Designing a minibinder against RNA polymerase sigma24 factor

The target is RNA polymerase sigma24 factor from Micromonosporaceae.

Target sequence: MTFEEYVAARLPALLRQATVLAGDPHVAEDVVQDVLIKAQPKWARICELDAPDAYLRKMIVNELLSARRRVAAALRRERAQWPAPARNDVDVIVLREAILQVIRTLPVRQRLVIALRFYEDMSDADIAALLDCTEGTVRSQASRALAKLREMAATQPVLEDK

Starting binder sequence: SNRNYAFIAPGKIILGYFDQFASVLSSDLADYFRQEMKIVLSDPDLSNEERREKLQKIFKSFLREVKRNSGMSDERVERVFSMFNEFLDAFLS

Computed backbone of the complex, before any changes:
Amino acid sequence: MTFEEYVAARLPALLRQATVLAGDPHVAEDVVQDVLIKAQPKWARICELDAPDAYLRKMIVNELLSARRRVAAALRRERAQWPAPARNDVDVIVLREAILQVIRTLPVRQRLVIALRFYEDMSDADIAALLDCTEGTVRSQASRALAKLREMAATQPVLEDK
Amino acid sequence: SNRNYAFIAPGKIILGYFDQFASVLSSDLADYFRQEMKIVLSDPDLSNEERREKLQKIFKSFLREVKRNSGMSDERVERVFSMFNEFLDAFLS
């Protein structure tokens, strides 16, 4: 599979995952673009891996945690006159899942922890290493995220017909 | 302003998590497990404790088949099942 074929097949999924992790579709688009630029010259190696999708998702997480991303977000403040973040179809699709509604309301580390458990099925030890925190912190952040989900669910039926 | 999403029932979260792992199974077997979970989720006569117990049994059987068809380690199966149970705790307590 060529890089171009892979991107054509996987770009919507990569953007969905990045939007969930970033909480901002504008940031997600920038992150995915940077990841794909870095992956293209390495594609011969990456495509031979057991899980190329998981490798790219790890690149997305690393990019989101970069101190340079935080600096870029601060510089965007100077351009606050720009229009509101994008209203693209990928962002719309991502926001329809019930778990995503909870995730978007969470502080960033709670969002990362629950999303990494849910989408990447990572161990708490691996999440702690990735986020440079303790496993205890990972567990407490996950517990707070799940408590918010429980609050939302307490007023709702378990399953709707439609 | 934010878009007005139709409210998404908690059962869709449970089925969404199931759907992440179902593709390694044949469509017939995946449909069987999915339908079994939907029946339990939609039964108005079950208590939340009964619903939890039935969903746990179905998902455990499902993960046994996922492991068989994907080579998922016992450790990963335990993590996936633990996360599923955390969702059940959030919805059915």
């Amino acid at each position: 599979m060529t890089f171009e074929e892979y991107v054509a097949a996987r770009l919507p999924a990569l953007l969905r995952q990045a939007t969930v992790l970033a909480g901002d579709p504008h940031v997600a688009e920038d992150v995915v673009q940077d990841v794909l630029i870095k992956a293209q010259p390495k594609w011969a190696r990456i495509c031979e891996l057991d899980a190329p999708d998981a490798y790219l998702r790890k690149m997305i997480v690393n990019e989101l945690l970069s101190a340079r991303r935080r600096v870029a977000a601060a510089l965007r403040r100077e351009r606050a006159q720009w229009p509101a973040p994008a209203r693209n179809d990928v962002d719309v699709i991502v926001l329809r899942e019930a778990i995503l509604q909870v995730i978007r309301t969470l502080p960033v580390r709670q969002r990362l922890v629950i999303a990494l458990r849910f989408y990447e099925d990572m161990s708490d030890a691996d999440i702690a290493a990735l986020l440079d925190c303790t496993e205890g912190t990972v567990r407490s952040q996950a517990s707070r995220a799940l408590a918010k989900l429980r609050e939302m669910a307490a007023t709702q039926p378990v399953l709707e017909d439609k | 302003s934010n878009r007005n999403y139709a409210f998404i029932a908690p059962g869709k979260i449970i089925l969404g998590y199931f759907d992440q792992f179902a593709s390694v199974l044949s469509s017939d077997l995946a449909d069987y497990f999915r339908q079994e979970m939907k029946i339990v989720l939609s039964d108005p006569d079950l208590s939340n404790e009964e619903r939890r117990e039935k969903l746990q049994k179905i998902f455990k059987s499902f993960l046994r088949e996922v492991k068989r068809n994907s080579g998922m380690s016992d450790e990963r199966v335990e993590r996936v099942f633990s996360m599923f149970n955390e969702f059940l705790d959030a919805f059915l307590s």

Every structure and binding effect here is computed rather than measured.

The first mutant changes the binder's lysine 38 to leucine and phenylalanine 91 to asparagine. Lys38 only grazes target Leu159, while Phe91, in the fourth helix, rests against target Leu149 and Ala153. On a quick pass, the pair seems to hurt predicted binding. The mutant cannot be placed reliably on the target. A polar amide may suit that greasy patch poorly, though either change could be responsible.

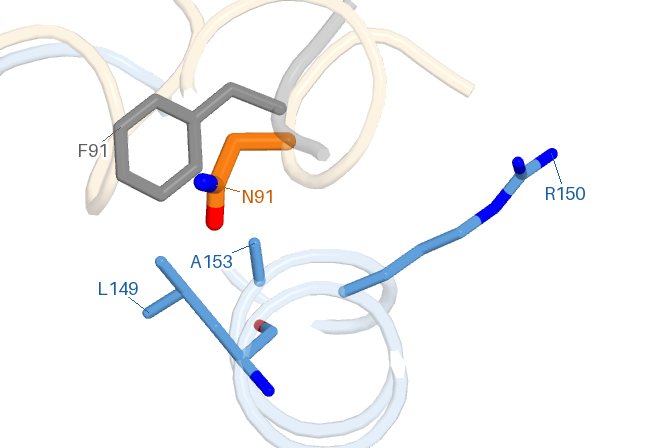
Phenylalanine 91 to asparagine, overlaid on the parent's pose, with the old side chain gray, the new one orange and target Leu149, Arg150 and Ala153 blue. Throughout, dashed lines are the polar contacts of just the one model drawn; the text counts only contacts that most of the models share.

The next mutant changes proline 10, glutamine 20 and glutamate 86 to leucine. In the first helix, Pro10 touches target Ala153, Gln156 and Val158, and Gln20 hydrogen-bonds to the backbone of target Phe118. In the fourth, Glu86 forms a salt bridge with target Arg117. Predicted binding with these leucines worsens. No dependable pose emerges, perhaps because leucine can supply neither the hydrogen bond nor the charge.

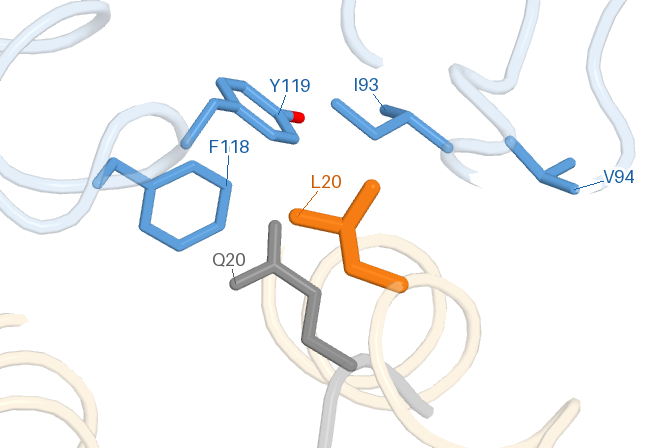
Glutamine 20 to leucine, near target Phe118 and Tyr119.

Glycine 11 to serine, leucine 15 to aspartate and alanine 90 to tyrosine come together. Gly11 shares a backbone hydrogen bond with target Val158, Leu15 brushes target Leu159, and Ala90 meets target Arg150. In summary, the trio is a predicted setback. Its position on the target is uncertain. Crowding where small residues sat, or a new charge beside the target's leucine, could be the cause.

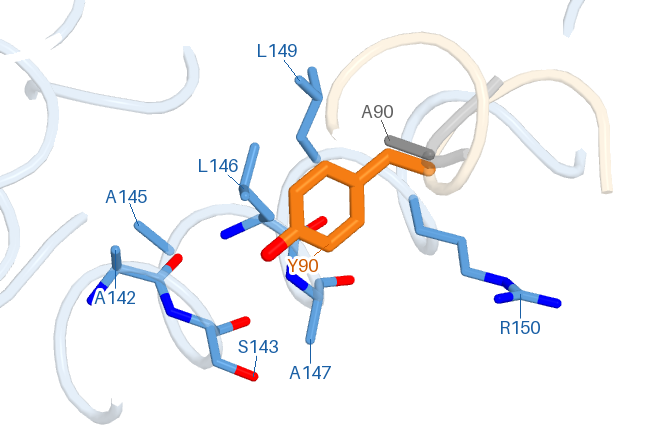
Alanine 90 to tyrosine, overlaid on the parent's pose near target Leu146, Leu149 and Arg150.

Glycine 11 to phenylalanine alters only the residue bonded to the backbone of target Val158. At a glance, it seems to hurt modelled binding, and no clear arrangement appears. Having no side chain probably lets glycine bring the backbones close, which would also fit the serine mutant.

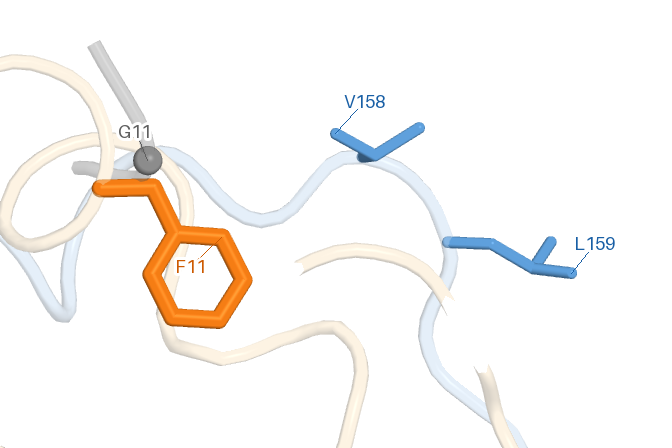
Glycine 11 to phenylalanine, beside target Val158 and Leu159.

Next door, lysine 12 to tryptophan replaces a side chain lying against target Leu159. Computed binding with tryptophan worsens. Its contacts cannot be assigned, but a rigid ring system may fit poorly where a flexible, charged chain lay.

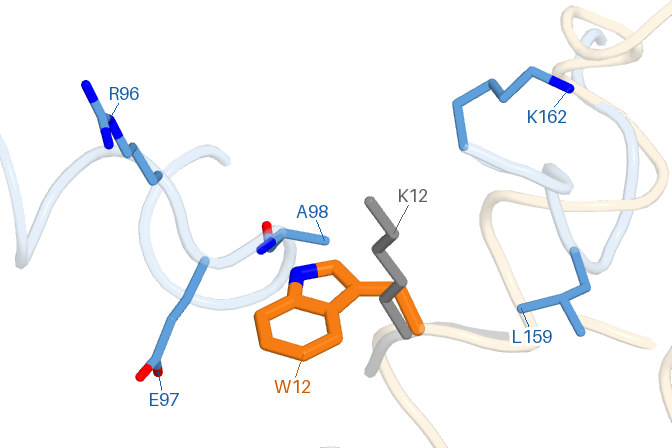
Lysine 12 to tryptophan, overlaid on the parent's pose near target Glu97, Ala98 and Leu159.

Arginine 79 to leucine falls in the fourth helix. Arg79 forms a salt bridge with target Asp121, hydrogen-bonds to its backbone and touches target Ser123. The predicted verdict is a setback. The mutant has no trustworthy pose, plausibly because leucine offers this acidic loop neither a positive charge nor a side-chain hydrogen bond. The starting design is still the parent sequence.

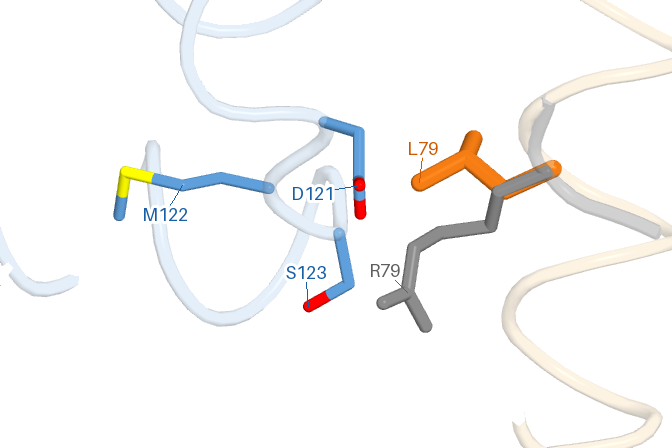
Arginine 79 to leucine, overlaid on the parent's pose beside target Asp121, Met122 and Ser123.

Phenylalanine 91 to valine replaces the ring resting on target Leu149 and Ala153. A quick look suggests it helps predicted binding. Val91 keeps those partners. Elsewhere, binder Ile8 gains packing and a backbone hydrogen bond with target Met152, and binder Lys12 pairs with target Glu160, while binder Gln20 loses its hydrogen bond. A compact hydrophobic group apparently covers the patch and may let the rest settle better. This becomes the parent sequence.

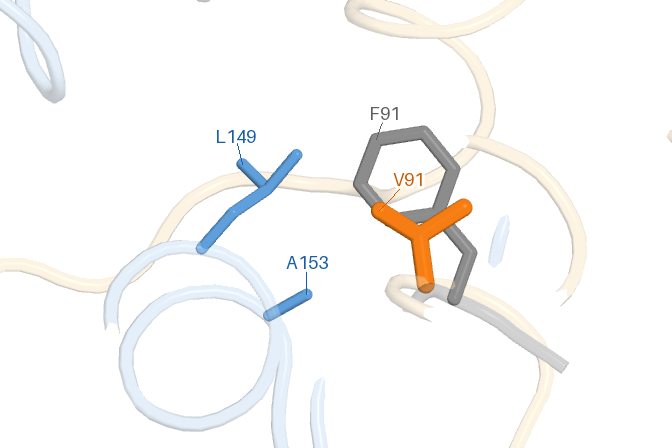
Phenylalanine 91 to valine, against target Leu149 and Ala153.

Phenylalanine 7 to glycine and alanine 9 to leucine both lie in the loop before the first helix, where Phe7 touches target Gln156 and Ala9 touches target Glu160. Predicted binding with this pair improves greatly. Gly7 has no lasting contact, but the binder shifts and Leu9 nestles among target Val102, Met152 and Ala153. Binder Lys12 reaches target Ala98, and binder Phe21 and Val80 meet target Asp121, although binder Ile8 gives up some packing and its backbone bond. Burying leucine and loosening the loop may both contribute, and both changes carry forward.

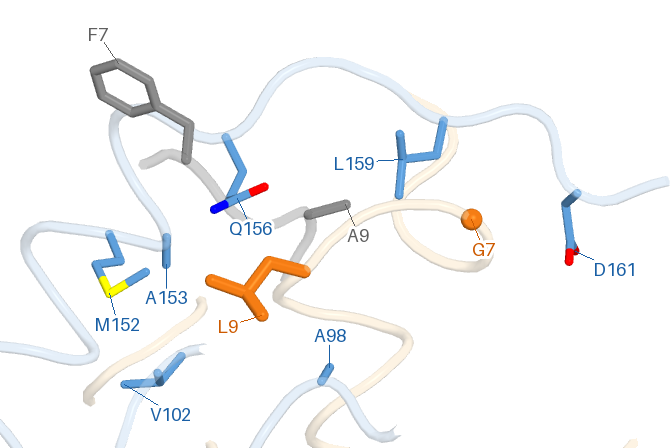
Alanine 9 to leucine and phenylalanine 7 to glycine, near target Val102, Met152, Ala153 and Gln156.

The next mutant changes tyrosine 17 to tryptophan, alanine 90 to valine and serine 93 to asparagine. Tyr17, in the first helix, leans on target Phe118, Ala90 now touches target Leu149, and the terminal Ser93 has no regular partner. In sum, this is a large predicted setback. With no credible placement to inspect, overfilling at binder position 17 or 90 is only a possibility.

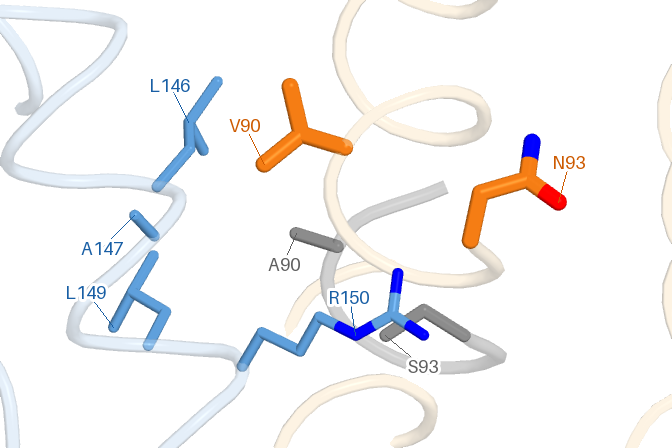
Alanine 90 to valine and serine 93 to asparagine, near target Leu146, Leu149 and Arg150.

Isoleucine 13 to methionine alters a first-helix residue tucked against target Ala98, Ile99 and Leu149. On a quick pass, it seems to hurt predicted binding badly, leaving the pose unresolved. Both residues are hydrophobic, so this surface probably depends on isoleucine's branched, less flexible shape.

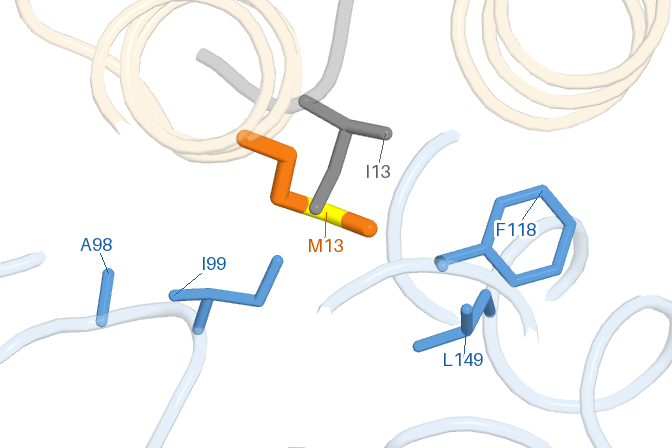
Isoleucine 13 to methionine, among target Ala98, Ile99, Phe118 and Leu149.

Alanine 6 to tyrosine, proline 10 to tryptophan and lysine 12 to threonine follow. Ala6 has no stable contact from its loop, Pro10 now just skims target Ala153, and Lys12 lies on target Ala98. Modelled binding with these changes worsens sharply. No reliable complex results. Losing proline's rigidity at the start of the helix may matter, but the effects cannot be separated.

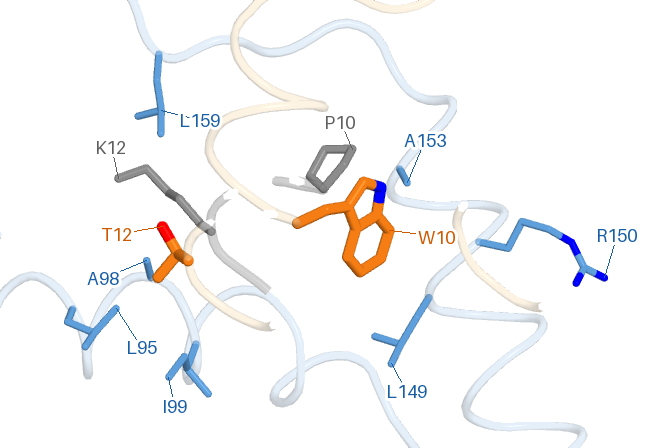
Lysine 12 to threonine and proline 10 to tryptophan, near target Ala98, Ala153 and Leu159.

Lysine 12 to serine, on its own, shortens the chain lying on target Ala98. The computed result is a setback. Ser12 hardly reaches that alanine, and the binder shifts, bringing its Pro10 against target Ala153 and Gln156. Lysine's long hydrocarbon stem likely provides packing that serine cannot.

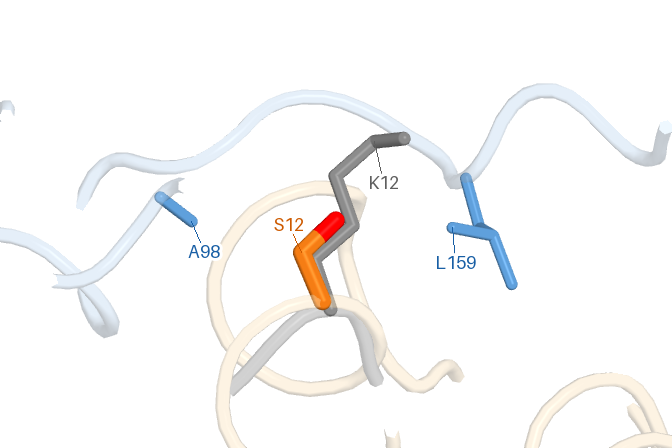
Lysine 12 to serine, near target Ala98 and Leu159.

Another mutant combines leucine 9 to threonine, phenylalanine 87 to leucine and serine 93 to glutamate. Leu9 sits among target Val102, Met152 and Ala153. Phe87, in the fourth helix, contacts target Ile114, Phe118, Leu146 and Leu149, and Ser93 remains unpaired. At first look, the set seems to help predicted binding.

The binder moves, and Thr9 lies along target Pro157, Leu159 and Glu160, hydrogen-bonding to the backbone of target Val158. Leu87 keeps only target Phe118, while Glu93 forms a salt bridge with target Arg150. Binder Tyr5 gains a hydrogen bond to target Glu151 and packing nearby, while binder Lys12 leaves target Ala98 and binder Ala90 leaves target Leu149. The new polar contacts may outweigh the lost packing, though no single change can take the credit. All three enter the parent sequence.

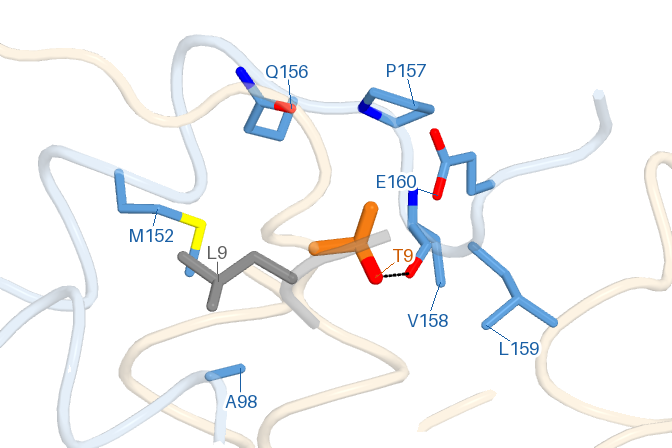
Leucine 9 to threonine, along target Pro157, Val158, Leu159 and Glu160.

Next come lysine 12 to arginine, tyrosine 17 to glycine and leucine 87 to alanine. Lys12 now forms a salt bridge with target Glu160, while Tyr17 and Leu87 both press on target Phe118. Expected binding with this set worsens greatly, and the docking is unclear. Arginine preserves the charge, so stripping the cover from the target's phenylalanine is a plausible cause, and glycine may also weaken the helix.

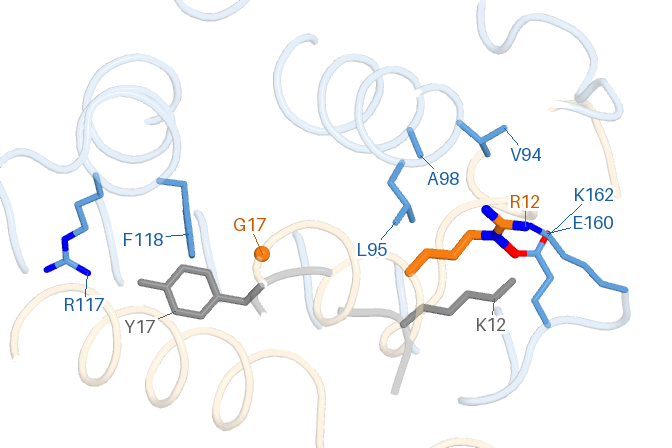
Lysine 12 to arginine and tyrosine 17 to glycine, near target Ala98, Phe118 and Glu160.

Proline 10 to methionine, lysine 12 to tyrosine and glycine 16 to isoleucine all fall in the first helix. Pro10 touches target Met152, Ala153 and Val158, Lys12 pairs with target Glu160, and Gly16 grazes target Phe118. Taken together, they are a major predicted setback. No convincing pose is found. Tyrosine cannot keep the salt bridge, and the other changes may disturb how closely the helix fits.

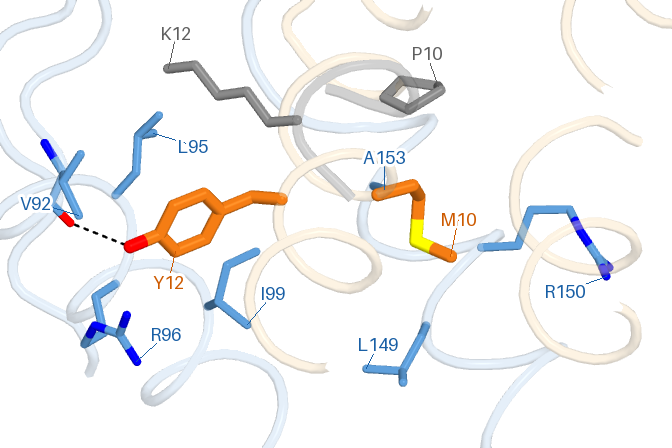
Proline 10 to methionine and lysine 12 to tyrosine, near target Leu95, Ile99, Leu149 and Ala153.

Arginine 3 to lysine and aspartate 45 to serine alter binder loop residues with no persistent target contact. On a quick pass, the prediction seems binding-neutral. Neither new residue engages the target. Binder Tyr5 gains contact with target Val102, while binder Val91 leaves target Leu149 and binder Lys12 and Glu93 lose their salt bridges. The contacts do not explain why those losses cost so little. The parent sequence stays.

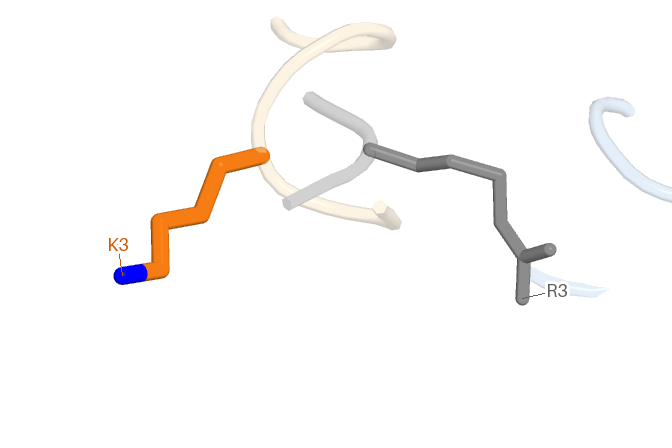
Arginine 3 to lysine, with the old binder overlaid on the new pose and no target residue close enough to draw.

The best design overall carries Gly7, Thr9, Leu87, Val91 and Glu93. It has a confidently modelled interface and is predicted to bind far better than the start.

Final binder sequence: SNRNYAGITPGKIILGYFDQFASVLSSDLADYFRQEMKIVLSDPDLSNEERREKLQKIFKSFLREVKRNSGMSDERVERVFSMFNELLDAVLE

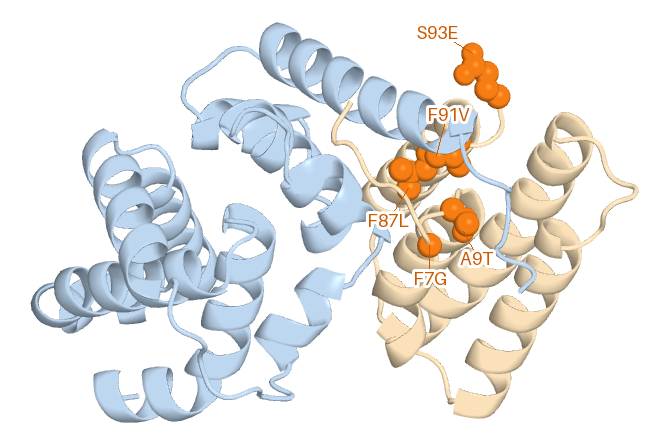
The whole final complex, with the target pale blue, the binder pale orange and side chains that differ from the start as orange spheres.

Against this target, the predictions favor a hydrophobic core of carefully sized side chains. That means branched Ile13 on target Ala98 and Ile99, binder Tyr17, Met83 and Leu87 around target Phe118, and compact Val91 on target Leu149 and Ala153. Along the target loop around Val158, they favor a close approach by binder Pro10 and Gly11, followed by the long, flexible Lys12. Binder position 9 accepts leucine or threonine in different poses, with the hydrogen-bonding threonine in the best design.

Around that core, the predictions favor complementary charges: binder Arg76 and Arg79 by target Asp121, binder Glu86 by target Arg117, and binder Glu93 by target Arg150, although that last salt bridge may be dispensable. The clearest things to avoid, each tested alone, are a bulky ring at binder position 11, tryptophan or serine at 12, methionine at 13 and leucine at 79. Replacing the binder's Pro10 or Tyr17, enlarging Ala90 and making position 91 polar also look unfavorable, but that evidence comes only from combined changes.